# Fitting an antibody to a Pyricularia oryzae lipid transfer protein

How do you grip a surface that is oily in one place and charged right beside it? Our site on the phosphatidylglycerol/phosphatidylinositol transfer protein of Pyricularia oryzae has strands bearing valine and isoleucine, with lysines and an acidic loop nearby. Covering a nonpolar side chain is generally favorable, but covering a charged one strips away water that the binder has to make up for.

Here is the target: DHKIPGESPLKLCDGDHKDDILKITKVDLSPNPPKAGESLVIKASGDVTQKIEEGAYINLSVKYGLIRLINTKADLCEQIKNVDLECPIDEGKLDIVKSVDLPNEIPPGKYTVFADVYTKDNKKISCLTAEVRFERNSIATPWGDL

And here is our starting antibody Fv: VH: QVQLQESGPGLVKPSETLSLTCTVSGFSVKNHDLHWVRQAPGKGLEWLGVIKPKGETNYNTPFTSRLTISVDTSKNQFSLKLSSVTAADTAVYYCARLGLNNKSHWGQGTLVTVSS VL: EIVLTQSPDFQSVTPKEKVTITCRASQSVIFSLHWYQQKPDQSPKLLIKHADILESGIPSRFSGSGSGTDFTLTINSLEAEDAATYYCQQSYSSIWTFGQGTKLEIK

In silico complex, binder last:
């Protein structure tokens, strides 16, 4: 329910964020919202308040409508290699730009993403949520023809 | 501290293969995108290609048939091979770590001359 | 292929003045445009990444701006040590390209 500054559907999860180790300051997506079959550029910035070590993890949930597609735990330090980072992540300013290619075949509908991130000692790093809707991309149908 | 150093022969004969090695310290070659860039004398910078942590490569279009970038994790090195060279391949060759979400690091460059 | 065209090719400038160099991309690179400085017989040095983010250790007189196809590198109050060739570079495509370069000299 806490909108993150910038052009994105990202919000902080419900609850208190005062002790979050990562203070996200801005996220811009291009395009916003993301579109199936197109490159997505993510520009994000934030402040890391203490060093993040090996063993940090992400609880990731993805829902399609009411159906849970993904409910898994991922190794943060492995995942950040995708954005040219490695653990330990030192305290201080963090700026990331990454381009990803979205698949052409994303079923149209509403997706809810939830990412809850912790240190190995279960201290909160950050918690993010987003709702993204993908439209049917294959046929442009004039309104009158339906 | 991060360092990269190019090594290899400074003189290569036409039609042969140019072979260079980049030796790195301060990071592991298996964890980073690793680039080769060259600069012909008096000319601008030309990107050659990249090898990614899982071994995927992207090569600049003119070089796709002649260029190989590979990594040797046991020696913490990565390499460039450019086959069938001509005088047009005379350049200073740089290895570099260019992740762009972290600090960039360049080698000092090595001149390779293609001449009989 | 994304072509980057810099302007001017060459500029002779007086110390302490403001200098701007432009880079135009043949198609949108969104924010994925970076600026390098190269002095004679030296390796390139990254100045600005992702259009407007200053690399650590680079003097604050350097700044970058722009998005999409049109980008600018600005040097506020030129120093003598800033005489160099400047390149833009895009990382939006899987095939990276550099601009042709802009040479700055001191008057």
């Amino acid at each position: 329910d806490h909108k993150i500054p910038g052009e994105s559907p990202l919000k902080l999860c419900d609850g208190d964020h005062k002790d979050d180790i990562l203070k996200i300051t801005k996220v811009d997506l291009s395009p916003n919202p993301p579109k199936a079959g197109e490159s997505l550029v993510i520009k994000a910035s934030g402040d890391v308040t203490q060093k993040i070590e090996e063993g940090a993890y992400i609880n990731l949930s993805v829902k399609y409508g009411l159906i849970r597609l993904i409910n898994t735990k991922a190794d943060l330090c492995e995942q950040i290699k995708n954005v040219d980072l490695e653990c330990p992540i030192d305290e201080g300013k963090l700026d990331i730009v990454k381009s990803v290619d979205l698949p052409n075949e994303i079923p149209p509908g509403k997706y809810t993403v939830f990412a809850d991130v912790y240190t190995k000692d279960n201290k909160k790093i950050s918690c993010l949520t987003a709702e993204v809707r993908f439209e049917r991309n294959s046929i442009a149908t004039p309104w009158g023809d339906l | 501290q991060v360092q990269l150093q190019e090594s290899g022969p400074g003189l290569v004969k036409p039609s042969e293969t140019l072979s260079l090695t980049c030796t790195v310290s301060g990071f592991s070659v298996k964890n980073h995108d690793l680039h080769w860039v060259r600069q012909a004398p008096g000319k601008g910078l030309e990107w050659l290609g990249v090898i990614k942590p899982k071994g995927e490569t992207n090569y600049n279009t003119p070089f796709t048939s002649r260029l190989t970038i590979s990594v040797d994790t046991s020696k913490n090195q990565f390499s460039l091979k450019l086959s069938s060279v001509t005088a047009a391949d005379t350049a200073v060759y740089y290895c570099a770590r260019l992740g762009l979400n972290n600090k960039s690091h360049w080698g000092q460059g090595t001149l390779v001359t293609v001449s009989s | 292929e994304i072509v980057l065209t810099q302007s001017p090719d060459f500029q002779s400038v007086t110390p302490k003045e403001k200098v701007t160099i432009t880079c135009r991309a043949s198609q949108s690179v969104i924010f994925s445009l970076h600026w390098y400085q190269q002095k004679p017989d030296q390796s390139p040095k990254l100045l600005i990444k992702h259009a407007d983010i200053l690399e650590s250790g680079i003097p604050s007189r350097f700044s970058g701006s722009g998005s999409g196809t049109d980008f600018t590198l600005t040097i506020n109050s030129l120093e003598a040590e800033d005489a160099a060739t400047y390149y833009c570079q895009q990382s939006y495509s899987s095939i990276w390209t550099f601009g042709q370069g802009t040479k700055l000299e001191i008057k």

Every structure and outcome we discuss comes from computation, and none has been measured. The prefixes H: and L: mark the antibody's heavy and light chains, and residues without a prefix belong to the target. Numbering runs sequentially along each chain, without a standard antibody scheme. Each candidate is made from the current lead, the best design so far, and compared with it. At first that is the starting Fv, which the model cannot place on the target with confidence.

1. We begin with L:S32F in CDR-L1, the first binding loop of the light chain, and the candidate ranks just as poorly as the start. A small hydroxyl gives way to an aromatic ring, but neither version settles on the target, so we have no contacts to compare. We keep the starting design.

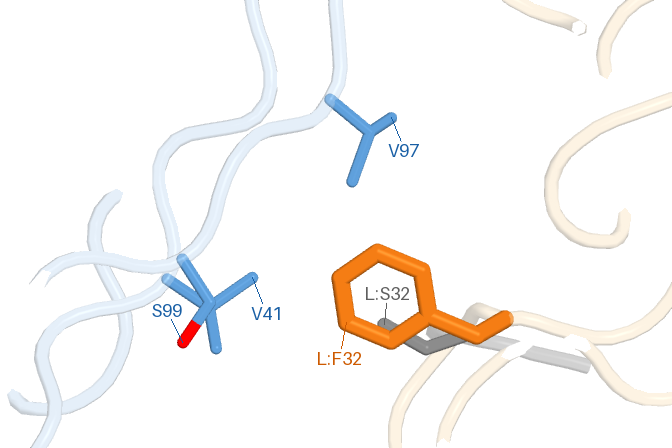
L:S32F is shown with target V41, V97 and S99, with the old side chain in gray, the new one in orange and the target's residues in blue. The close-ups each come from a single predicted structure, whose polar contacts are dashed; the discussion ignores those that don't recur across predictions.

2. Next comes L:D52G in CDR-L2, which leaves the poor ranking where it is. Glycine removes a negative charge and frees the backbone, yet the antibody's position remains uncertain, and the replacement is dropped.

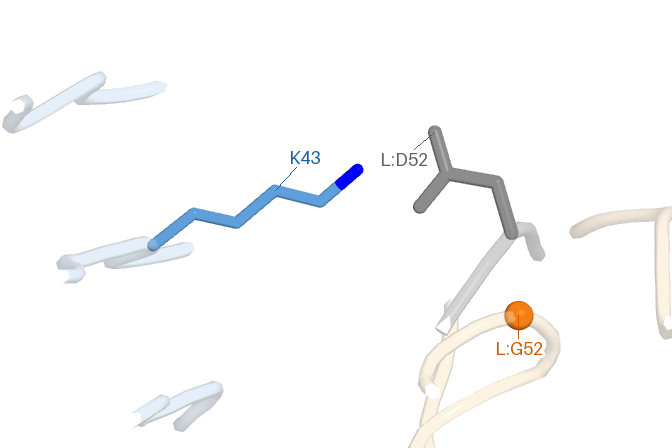
L:D52G is shown with target K43.

3. With L:I30Q in CDR-L1, the candidate is no more likely to bind, by the model. Exchanging a branched hydrocarbon for a polar amide produces no reliable docking, so the start is still the current lead.

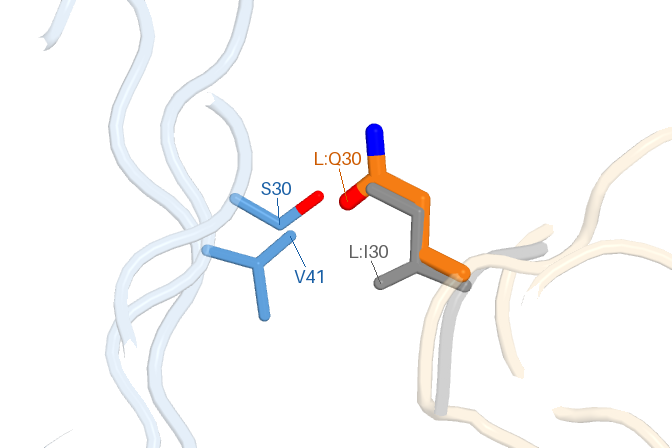
L:I30Q appears with target S30 and V41.

4. Over in CDR-H3, H:N101L ranks as low as the start. Leucine is close to asparagine in size, but its side chain cannot form hydrogen bonds. With neither design convincingly placed, we learn little about that difference, and asparagine stays.

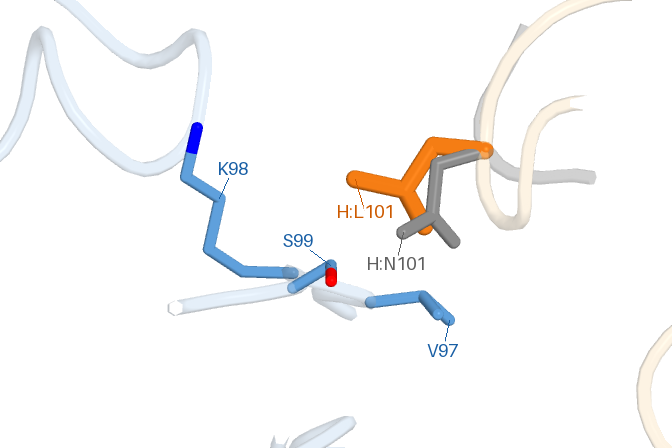
H:N101L is drawn with target V97, K98 and S99, with the old binder laid onto the new pose.

5. Now we combine H:N102S in CDR-H3 with L:F31I in CDR-L1, and the pair is predicted to boost binding greatly. For the first time we have an interface we can read. H:S102 hydrogen-bonds to D84 through both its backbone and its side chain, while L:I31 rests against V97. A hydroxyl suits the acidic loop, and a hydrocarbon suits the valine on the strand. Both new residues are smaller, which may let the surfaces meet, but we cannot divide the credit between them. This candidate becomes the current lead.

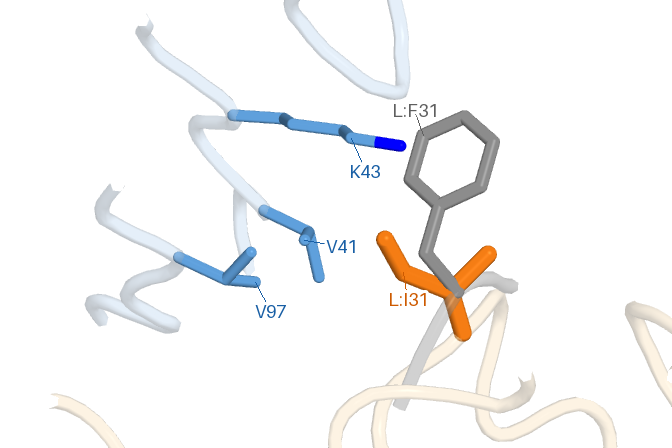
L:F31I is shown with target V41, K43 and V97.

6. Take L:H50F in CDR-L2: it ranks far lower. L:H50 lies against V97, and with phenylalanine the model can no longer place the antibody reliably. You might expect a nonpolar ring to suit a valine, so the result suggests that histidine's smaller size or its ring nitrogens matter. We keep histidine.

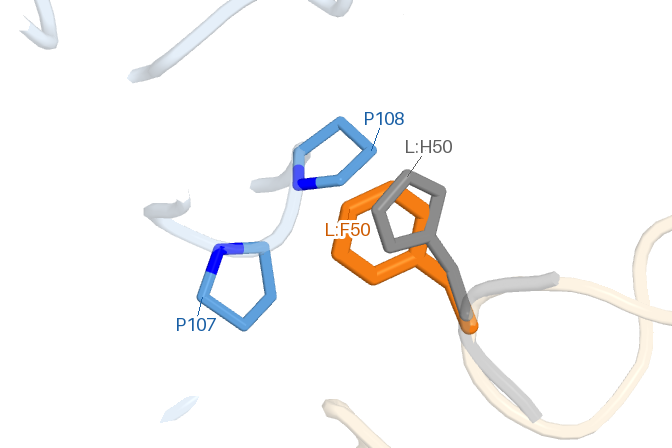
L:H50F is drawn with target P107 and P108, with the old binder superimposed on the new pose.

7. This candidate carries H:S102H and L:H50L, and it is far inferior by the score. In the current lead, these positions supply hydrogen bonds to D84 and contact with V97. After the replacements, no dependable arrangement remains. A ring may crowd the acidic loop, or leucine may be a poor stand-in for histidine, and we cannot tell which. Neither is kept.

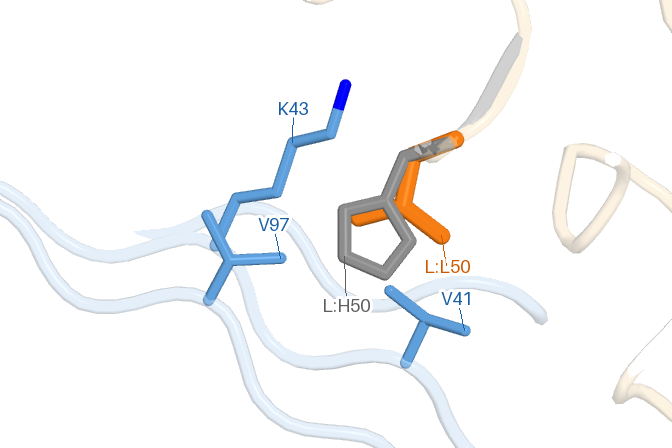
L:H50L appears with target V41, K43 and V97.

8. Back in CDR-L1, L:I30W is expected neither to help nor to hurt much. Isoleucine touches target S30 and V41, and the larger tryptophan reaches D28 and K43 as well. Elsewhere, H:D33 gains a salt bridge to K98 but approaches the like charge of D84, and the CDR-H3 contacts with D84 are reshuffled, with some lost. Gains and losses may cancel, so covering more surface need not improve a design. Isoleucine stays.

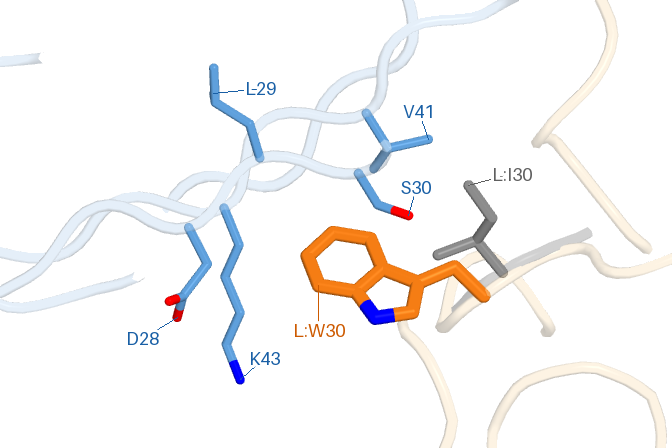
L:I30W is shown with target D28, S30, V41 and K43.

9. What about H:S102K? By the model, this candidate is much less likely to bind. A positive charge near D84 sounds attractive, but serine's hydrogen bonds to that residue give way to an uncertain placement. Probably there is little room for a long side chain, which would also fit the poor showing of the designs with asparagine or histidine here. We retain serine.

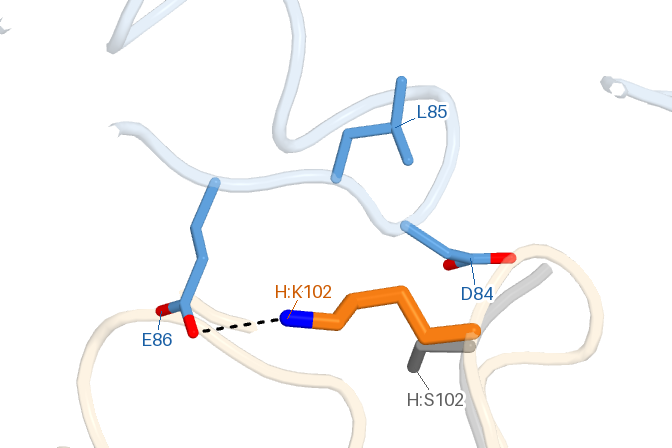
H:S102K appears with target D84, L85 and E86.

10. The replacement L:H50Y is predicted to diminish binding sharply. Histidine has its place against V97, whereas tyrosine leaves the complex poorly defined. Since phenylalanine does the same, adding a hydroxyl evidently does not rescue a six-membered ring. The position may need histidine's particular shape and polarity, and the current lead stands.

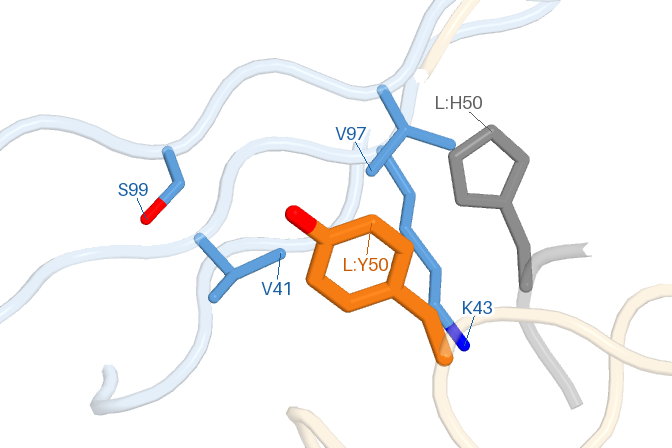
L:H50Y is shown with target V41, K43, V97 and S99.

11. With L:I31V we remove one carbon, and the candidate ranks about the same. Isoleucine sits against V97, while valine only grazes V41 and V97. That lighter touch has no clear cost, which suggests that either branched hydrocarbon will serve. We carry on with isoleucine.

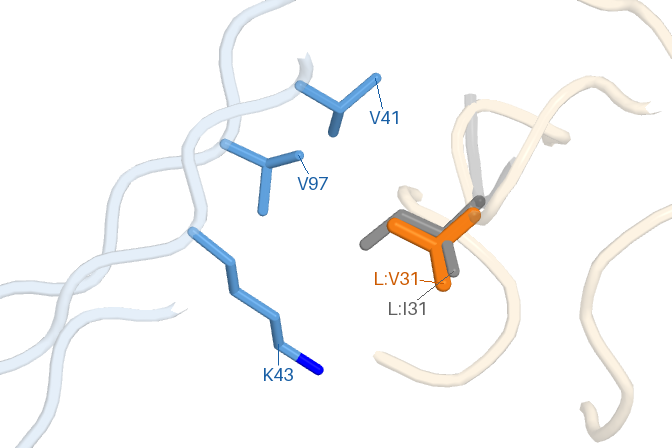
L:I31V appears with target V41, K43 and V97.

12. In CDR-H3, H:N101S is expected to hurt a great deal. Asparagine hydrogen-bonds to the target backbone at V83 and V97, linking two parts of the site. It also lies against D84 and I96, and its own backbone bonds to D84. With serine, the model finds no trustworthy docking. An amide can donate and accept hydrogen bonds at separate atoms, and serine's short hydroxyl probably cannot span the same gap. Asparagine remains.

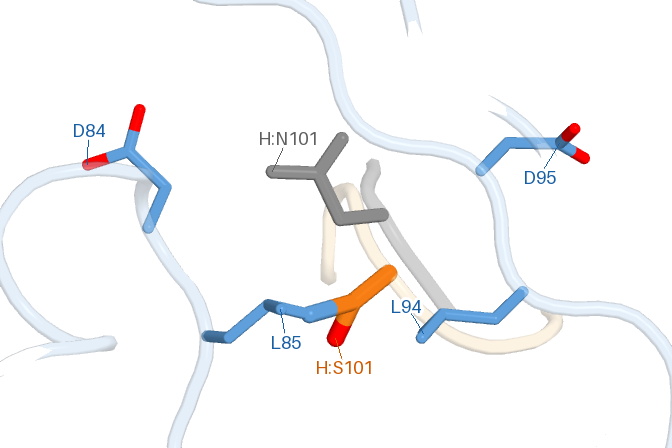
H:N101S is drawn with target D84, L85, L94 and D95, with the old binder overlaid on the new pose.

13. We now make L:S32F in the current lead, and it ranks higher. Serine scarcely reaches V41, whereas phenylalanine lies across V41, V97 and S99, plausibly shielding the valines from water. The heavy chain adjusts too: H:H32 gains packing against E86, H:D33 approaches D84, H:N101 loses its contacts with D84, and H:S102 rearranges its bonding there. Recall that this same replacement makes no difference in the first candidate. A useful side chain, it seems, may show its value only once the rest of the interface holds it in place. This is our new current lead.

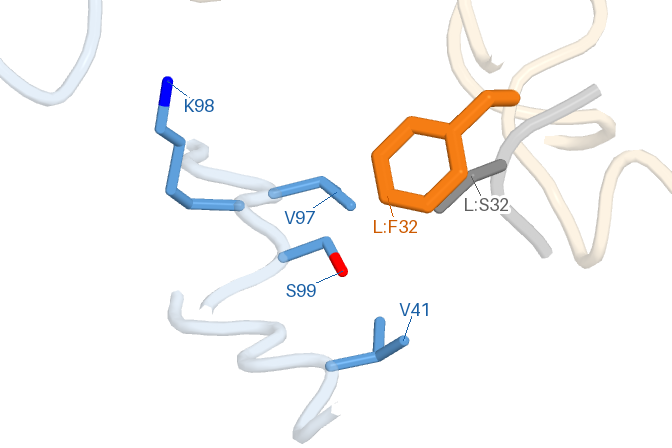
L:S32F is shown with target V41, V97, K98 and S99.

14. At the base of CDR-H3, H:R97Y is inferior by the score. Arginine forms a salt bridge with E86, and tyrosine offers a neutral hydrogen bond instead. H:N101 picks up contact with D84 and L85, but H:S102 loses its bond to the backbone of D84, and L:I30 comes away from V41. The likely lesson is that E86 prefers a positive partner, although those other shifts may contribute. We keep arginine.

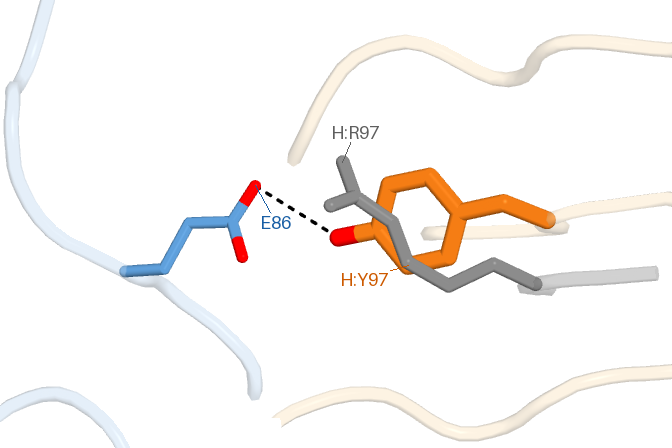
H:R97Y appears with target E86.

15. Together, H:N101Y and L:H50L make a candidate that ranks far lower. The current lead has asparagine bonded to the backbone of V83 and V97 and touching I96, with histidine against V97. The candidate has no well-defined position at all. Tyrosine probably cannot reproduce the amide's bridge, but L:H50L also appears in the seventh candidate, so either replacement could be responsible. Both are set aside.

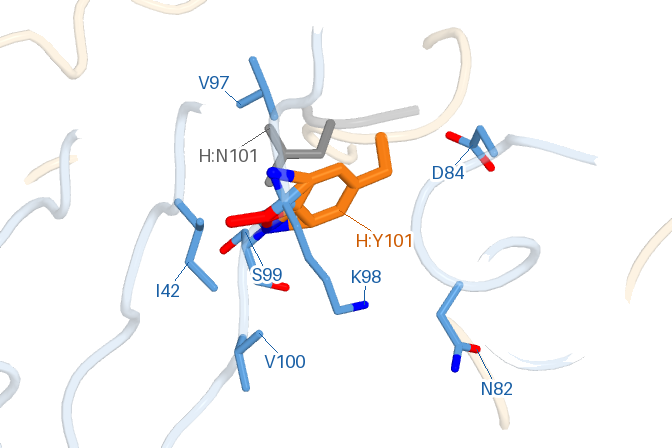
H:N101Y is drawn with target I42, N82, D84 and V97 through V100, with the old binder laid onto the new pose.

16. Moving to CDR-H1, H:N31Q leaves predicted binding essentially unchanged. Asparagine hydrogen-bonds to K81, while the longer glutamine just brushes E86. Elsewhere, L:I31 gains contact with V41 as some heavy-chain contacts with the acidic loop lapse. The bond to K81 therefore looks dispensable, but with nothing gained we keep asparagine.

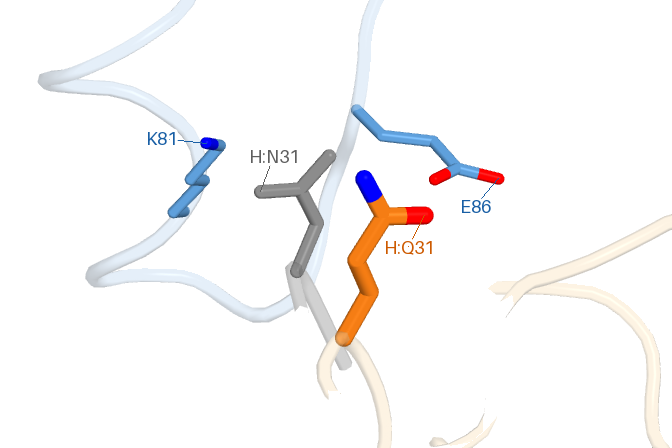
H:N31Q is shown with target K81 and E86.

17. One residue along, H:H32R is predicted to boost binding slightly. Histidine touches E86 and hydrogen-bonds to it. Arginine keeps the packing and forms salt bridges with both D84 and E86, as its long, positively charged side chain is well suited to do. In addition, H:N31 bonds to E86, H:S102 gains a bond to D84, and L:I31 meets V41. The benefit may be small because pairing charges also means taking water away from them. We carry this replacement forward.

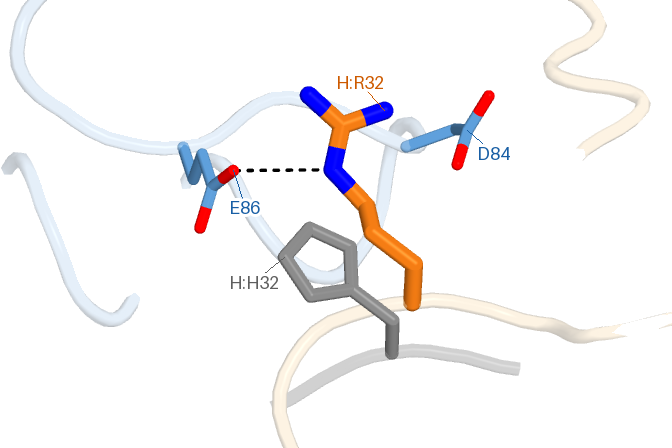
H:H32R appears with target D84 and E86.

That candidate is the best of the series, and it differs from the start by H:H32R, H:N102S, L:F31I and L:S32F. It ranks far higher than the start, although the model has only moderate confidence in its interface.

Here is its sequence: VH: QVQLQESGPGLVKPSETLSLTCTVSGFSVKNRDLHWVRQAPGKGLEWLGVIKPKGETNYNTPFTSRLTISVDTSKNQFSLKLSSVTAADTAVYYCARLGLNSKSHWGQGTLVTVSS VL: EIVLTQSPDFQSVTPKEKVTITCRASQSVIIFLHWYQQKPDQSPKLLIKHADILESGIPSRFSGSGSGTDFTLTINSLEAEDAATYYCQQSYSSIWTFGQGTKLEIK

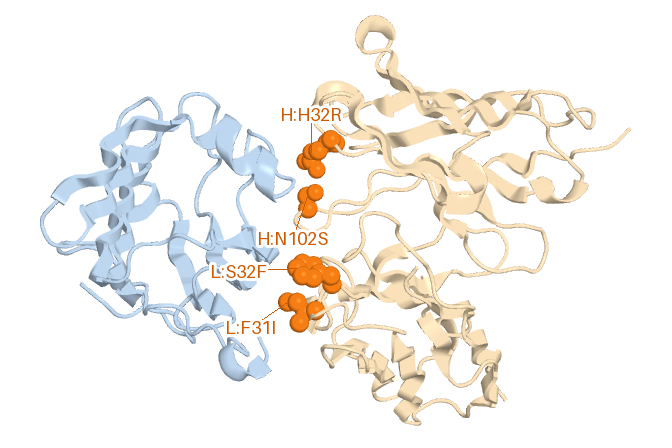
The whole final complex is shown with the target in pale blue, the binder in pale orange and the side chains that differ from the start as orange spheres.

So what does this target want from a binder? Over the strands, the predictions favor nonpolar cover for V41 and V97, with an aromatic ring at L:32 and a modest branched side chain, isoleucine or valine, at L:31. Extra bulk at L:30 is tolerated but brings no clear benefit. At L:50 they favor keeping histidine and avoiding phenylalanine and tyrosine. Nearby, L:D52 pairs with K43 and L:I53 lies against K43 and D95, though no candidate establishes what those contacts are worth.

Around the acidic loop, the predictions favor well-placed hydrogen bonds from CDR-H3. Asparagine at H:101 bridges the backbone of V83 and V97, while serine at H:102 and the backbone of H:L100 hold D84. Shortening H:101 to serine or lengthening H:102 to lysine is expected to hurt badly. Positive charge is favored where it appears to have room, with arginine preferred over tyrosine at H:97 and, slightly, over histidine at H:32.